The target is a DUF4363 family protein from Eubacterium. Its binding site runs along a largely hydrophobic N-terminal helix with a positively charged tip, and extends onto neighboring helices and loops.

Target sequence: MKRIWIAVALLIISAGLCTYEQIYIEDFCDKVVYMTEHEDADGIKELWKKKNDVIYIFSEHDMVDDLAVSIEQLDSKSGEKQKEALAEIRALTYAYHENQRITLSNIF

The starting design is a 65-residue minibinder with two helices: ILSIITIIITKIYEQLVYELIEIKKEGEEEGMDEEDEKLYEIMVPIAIFLIKYNIQMIANQLHHQ

Predicted structure:
């Protein structure tokens, strides 16, 4: 295989991985925010059970740990305490998303 | 500490940079097809953009507060 086509393949693979990562994280964050707005604590827990492994692969663990703890503590909360926990989860999700987001101004 | 995917992507960019440098050396020593030269000239800016993207991801992971 010509060296130039090796470079093309590496470029495509890296671009594809970066794109997939950003789409996956944005979709996760959008779903969590939606569920906090609809008070769907069970939905958030189920989503986290399904996706936490991949989120930890895409993210440095310290960035995710606060969100993970807050989601896991939803079972111990009800009424106004649960609403406060959901608001905290929403805020942590926004912070996580902003930490993962690439701004075009930093690149240009 | 960096995410697993960031480490993998960084290694891919290290190999990509090595290959681009070797392509440039071979082109200076032996000449390059016009089509290959055009492709190389298109790829370098894209590679620079993606590398800057990766540097930002590294910075975000090292400065999360």
């Amino acid at each position: 295989m010509k060296r130039i086509w090796i470079a093309v393949a590496l470029l495509i693979i890296s671009a594809g991985l970066c794109t997939y990562e950003q789409i996956y994280i944005e979709d996760f964050c959008d779903k969590v925010v939606y569920m906090t707005e609809h008070e769907d604590a069970d939905g958030i827990k189920e989503l986290w059970k399904k996706k936490n492994d991949v989120i930890y692969i895409f993210s440095e663990h310290d960035m995710v740990d606060d969100l993970a703890v807050s989601i896991e503590q939803l079972d111990s909360k009800s009424g106004e305490k649960q609403k406060e926990a959901l608001a905290e989860i929403r805020a942590l999700t926004y912070a996580y998303h902003e930490n993962q987001r690439i701004t075009l101004s930093n690149i240009f | 500490i960096l995410s697993i995917i960031t480490i993998i992507i960084t290694k891919i960019y290290e190999q990509l940079v090595y290959e681009l440098i070797e392509i440039k050396k071979e082109g200076e020593e032996e000449g390059m097809d016009e089509e290959d030269e055009k492709l190389y000239e298109i790829m370098v800016p894209i590679a620079i953009f993606l590398i800057k993207y990766n540097i930002q991801m590294i910075a975000n992971q090292l400065h999360h507060q």

Nothing here has been measured: the structures and all effects on binding are a model's predictions, presumably sensible ones. Each mutant is compared with the template, the best design up to that point.

## Mutant 1: I4Y/D36L

I4Y/D36L is predicted to destabilize the complex strongly. In the template, binder I4 in the first helix makes a backbone hydrogen bond with target I57, while binder D36 in the second forms a salt bridge with target K2 and rests against target I4. Leucine cannot keep that charge pair, but the mutant has no reliable modelled pose, and either substitution could be responsible.

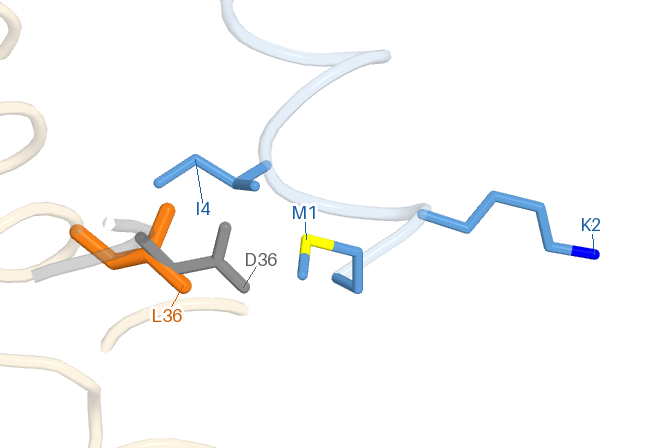
D36L beside target M1, K2 and I4, with the old side chain in gray, the new one in orange and target residues in blue. Dashes in these pictures mark polar contacts in a single prediction; some don't hold up in repeat predictions, and the text doesn't count them.

## Mutant 2: L16V/K52F

L16V/K52F comes out behind in the prediction. Binder L16 lies across target A7, L10 and L11, and the shorter valine no longer reaches A7. In the second helix, phenylalanine only grazes target I107, where binder K52 packed. Both positions lose packing, so the cost cannot be assigned to one.

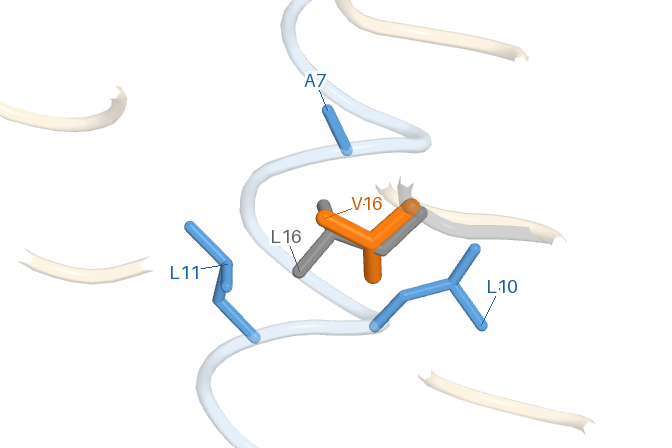
L16V with target A7, L10 and L11.

## Mutant 3: E22W

E22W is computed to be unfavorable. Binder E22, in the first helix, lies against target R3, and the tryptophan mutant cannot be placed with confidence. An acidic side chain probably suits this basic end of the target better than a bulky neutral ring.

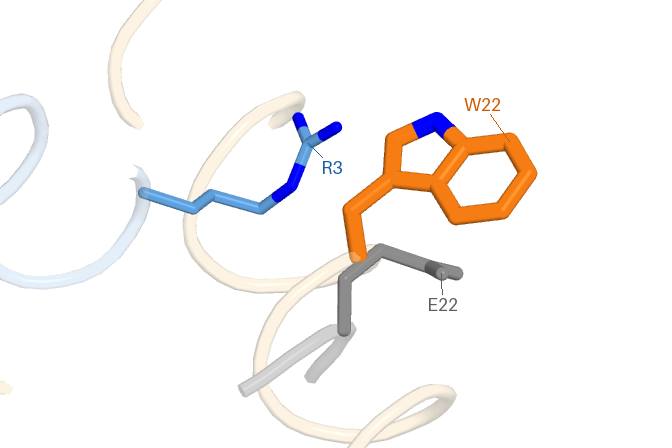
E22W next to target R3.

## Mutant 4: Y53H

The prediction puts Y53H behind the template. From the second helix, binder Y53 contacts target C18, Q22 and I102 and hydrogen bonds to Q22. The smaller histidine bonds to target E21 instead, and the binder shifts, its I5 losing hold of target I57 and F58. Tyrosine may therefore help set the position of the whole binder.

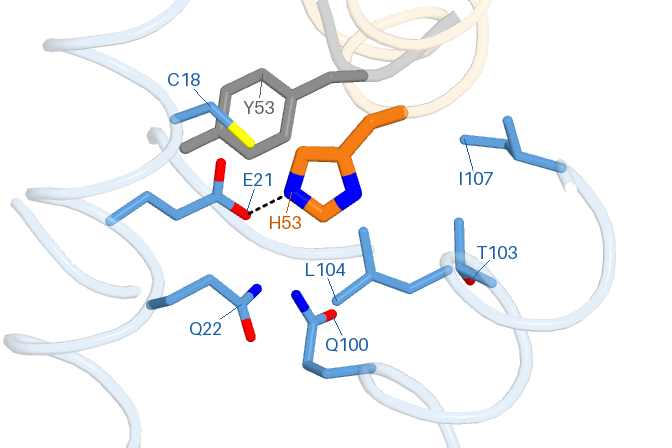
Y53H, with the old binder laid onto the new pose, among target C18, E21, Q22 and I107.

## Mutant 5: I12S

I12S is computed to be highly unfavorable. Binder I12, in the first helix, packs against target L10, and with serine there no dependable pose emerges. A small polar group is presumably a poor cover for this nonpolar stretch.

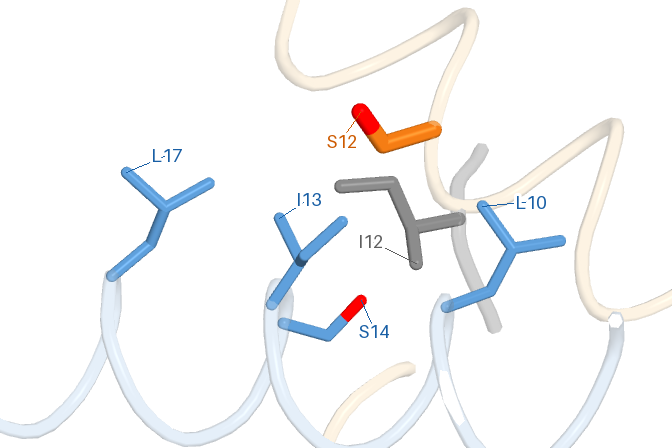
I12S facing target L10, I13, S14 and L17.

## Mutant 6: I5A

I5A is predicted to stabilize the complex and becomes the template. Near the start of the first helix, alanine keeps the backbone hydrogen bond to target I57 and the contact with target F58, and now also packs against I57. Less bulk may let the two backbones settle together more comfortably.

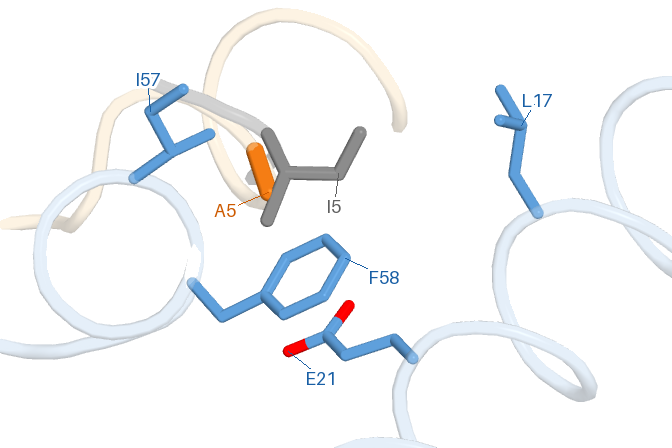
I5A with target L17, E21, I57 and F58.

## Mutant 7: Q15F/F49L

Q15F/F49L comes out about level in the prediction, so the template stays. Binder Q15 leans on target L10, which phenylalanine hardly touches. At binder position 49, in the second helix, leucine trades target L104 and I107 for F108. Both changes may be minor, or they may offset each other.

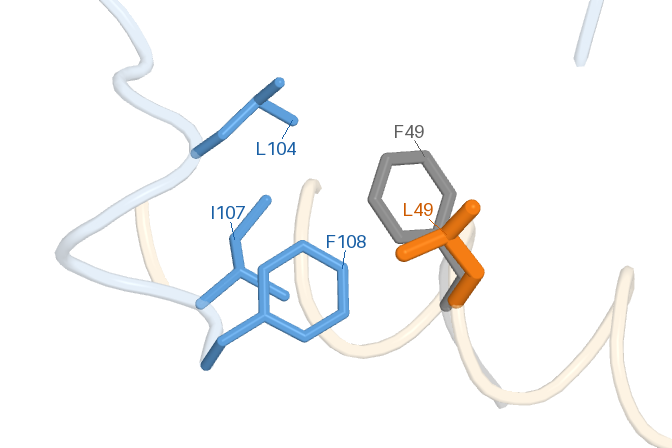
F49L near target L104, I107 and F108.

## Mutant 8: I12P/Q15R

I12P/Q15R falls far behind in the prediction. Arginine preserves the contact with target L10, but proline moves from L10 to target I13, and binder S3 loses target F58 and S59. Proline lacks the amide hydrogen that a helix relies on, so distortion of the first helix is a plausible cause, although the pair is not separated.

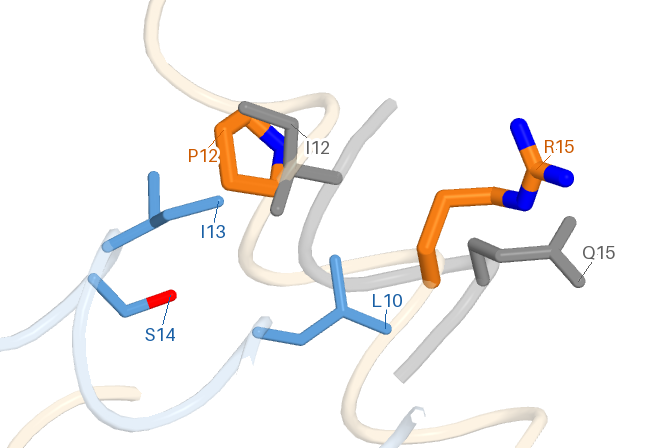
I12P/Q15R, with the old binder laid onto the new pose, beside target L10, I13 and S14.

## Mutant 9: M43F

M43F is predicted to destabilize the complex. The ring meets target A7, V8 and L11 from the second helix, just as methionine does. Around it, however, binder L16, D36 and L39 lose their packing with target L11, I4 and V8, respectively. A rigid ring may prop apart surfaces that flexible methionine allows to close.

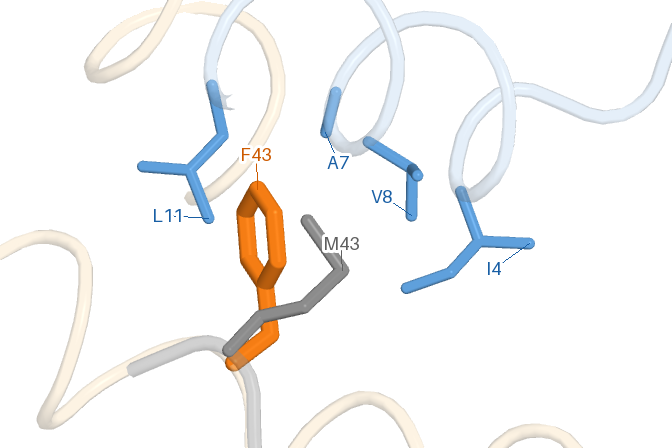
M43F against target I4, A7, V8 and L11.

## Mutant 10: M43I/Y53F

M43I/Y53F is computed to be roughly neutral and is not kept. Isoleucine retains target V8 and exchanges A7 and L11 for target I4. Phenylalanine holds target I102 and I107 but gives up C18 and Q22, including the hydrogen bond. The tyrosine hydroxyl thus seems dispensable, unless M43I compensates for its loss.

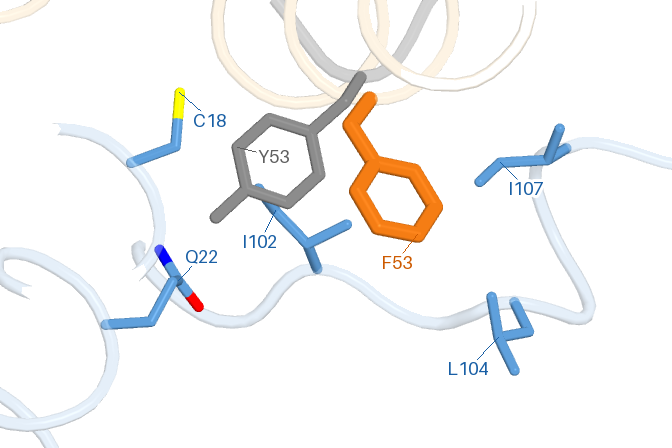
Y53F among target C18, Q22, I102, L104 and I107.

## Mutant 11: Y53K/H64Q

Y53K/H64Q comes out behind in the prediction. Lysine still reaches target I102 and I107 but not C18 or Q22. At the binder's C-terminal end, H64 hydrogen bonds to target E60 and contacts D62 and M63, whereas glutamine lies against target N99. Either loss could matter.

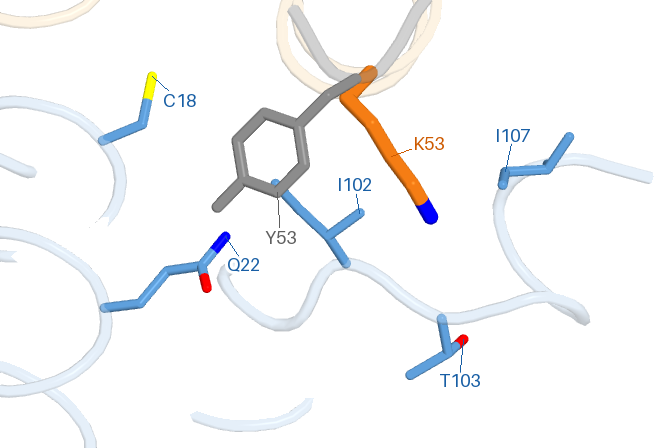
Y53K with target C18, Q22, I102, T103 and I107.

## Mutant 12: Y53K

Y53K alone is computed to be unfavorable. Lysine now packs only against target L104, abandoning the tyrosine's partners, and nearby binder Q56 loses target I102 and N106. This substitution carries a cost even without H64Q, probably because a slender charged chain cannot fill the space of a ring.

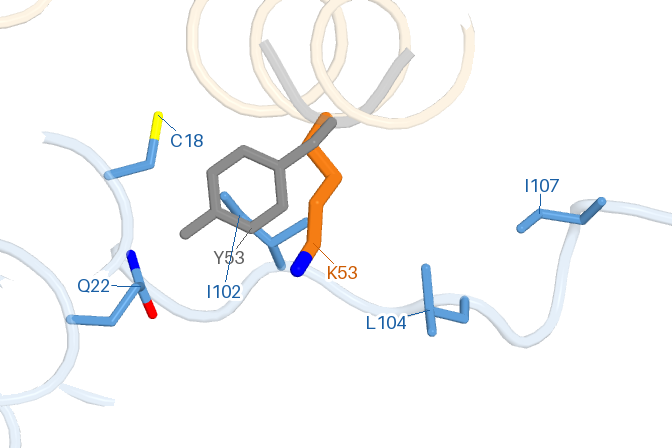
Y53K with target C18, Q22, I102, L104 and I107.

## Mutant 13: I9N/F49I

I9N/F49I comes out ahead in the prediction, and both substitutions enter the template. In the first helix, binder I9 packed against target L17 and C18, while asparagine only brushes these and the polar S14 and E21. Isoleucine at binder position 49 keeps target I107 and swaps L104 for F108, and binder Y53 gains a hydrogen bond to target E21. Other contacts disappear, so the source of the gain is unclear.

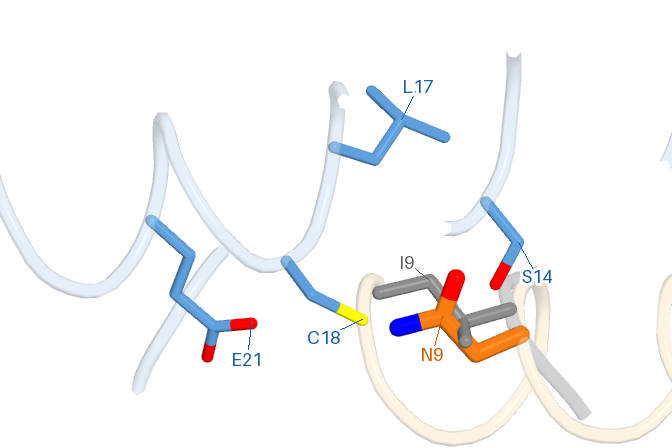
I9N facing target S14, L17, C18 and E21.

## Mutant 14: I1Q

I1Q is computed to be favorable and is carried forward. At the binder's N-terminus, isoleucine scarcely reaches target E60, whereas glutamine rests against it. Binder M43 also picks up target I4. A polar amide is plausibly a better neighbor for a glutamate than a hydrocarbon is.

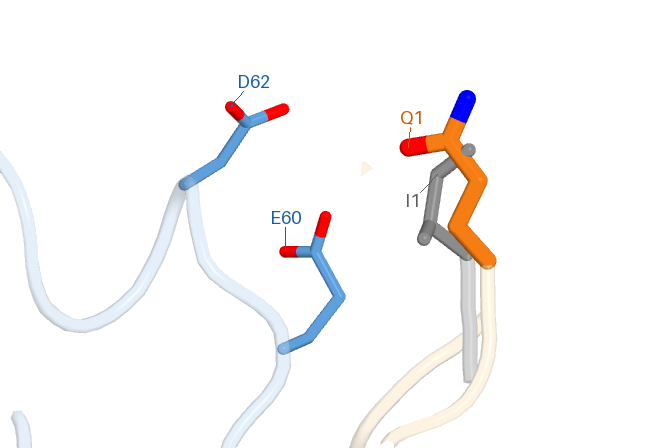
I1Q beside target E60 and D62.

## Mutant 15: Y53Q

Y53Q is predicted to destabilize the complex. Glutamine keeps target I102 but loses the packing with target C18, Q22 and I107 and the hydrogen bonds to E21 and Q22. A polar tip apparently cannot stand in for the reach and broad face of tyrosine.

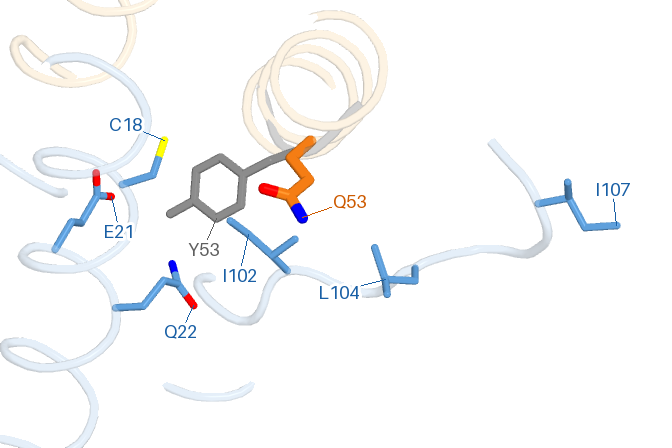
Y53Q among target C18, E21, Q22, I102 and I107.

## Mutant 16: Y13L/I49S

Y13L/I49S is predicted to stabilize the complex and becomes the template. Leucine in the first helix gives up the tyrosine's hydrogen bond to target S14 and makes little contact, but binder N9 now bonds to S14. Serine stays against target F108 and replaces packing on I107 with a hydrogen bond to its backbone. Either new bond could contribute, and neither substitution is tested alone.

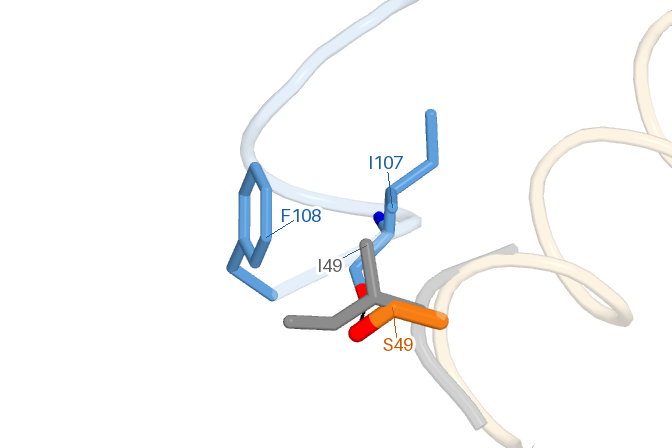
I49S next to target I107 and F108.

## Mutant 17: A5F

The prediction places A5F behind the template. The ring adds contacts with target L17, C18 and E21 while keeping F58 and the backbone bond to I57. However, it no longer packs against I57, neighboring binder I4 loses its own backbone bond to that residue, and binder S3 shifts its hold on target F58. As with isoleucine, bulk here seems to hinder a close fit.

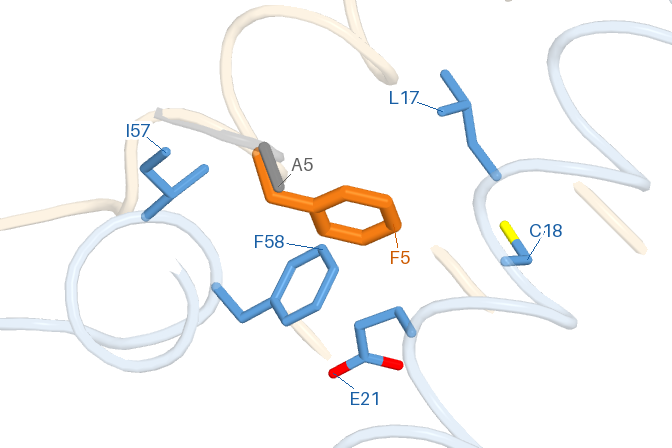
A5F with target L17, C18, E21, I57 and F58.

## The best design and what the target favors

Mutant 16 is the best overall. It carries I1Q/I5A/I9N/Y13L/F49S relative to the start, comes out far ahead of it in the prediction, and has a confidently modelled interface.

Final sequence: QLSIATIINTKILEQLVYELIEIKKEGEEEGMDEEDEKLYEIMVPIAISLIKYNIQMIANQLHHQ

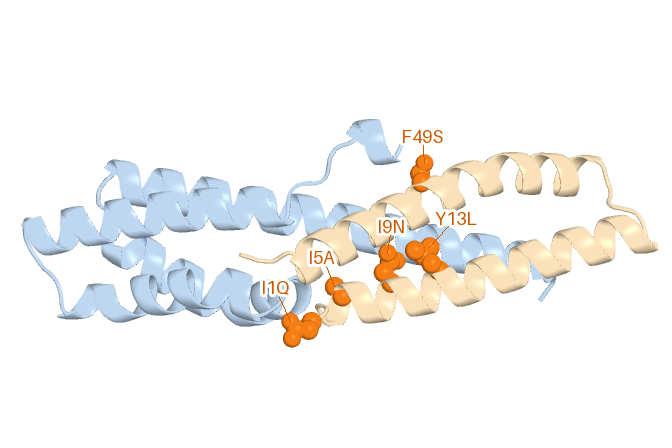
The final complex, with the target in pale blue, the binder in pale orange and side chains that differ from the start as orange spheres.

The predictions favor a hydrophobic strip, formed by binder I12, L16, L39, M43 and I46, along the target's N-terminal helix. Acidic binder residues E19, E22, E26, D33 and D36 surround target K2 and R3 at its tip. Binder position 5 does best with a small side chain, where its backbone and that of position 4 bond to target I57. Binder position 53 calls for a six-membered aromatic ring near target I102 and I107: tyrosine, or perhaps phenylalanine.

Polar side chains are favored where they find a partner, as with glutamine at binder position 1. Binder N9 by target S14 and binder S49 by the backbone of target I107 fit this pattern, though each arrives with another substitution.

The predictions argue against bulk at binder position 5, serine or probably proline at 12, tryptophan at 22, phenylalanine at 43, and histidine, lysine or glutamine at 53.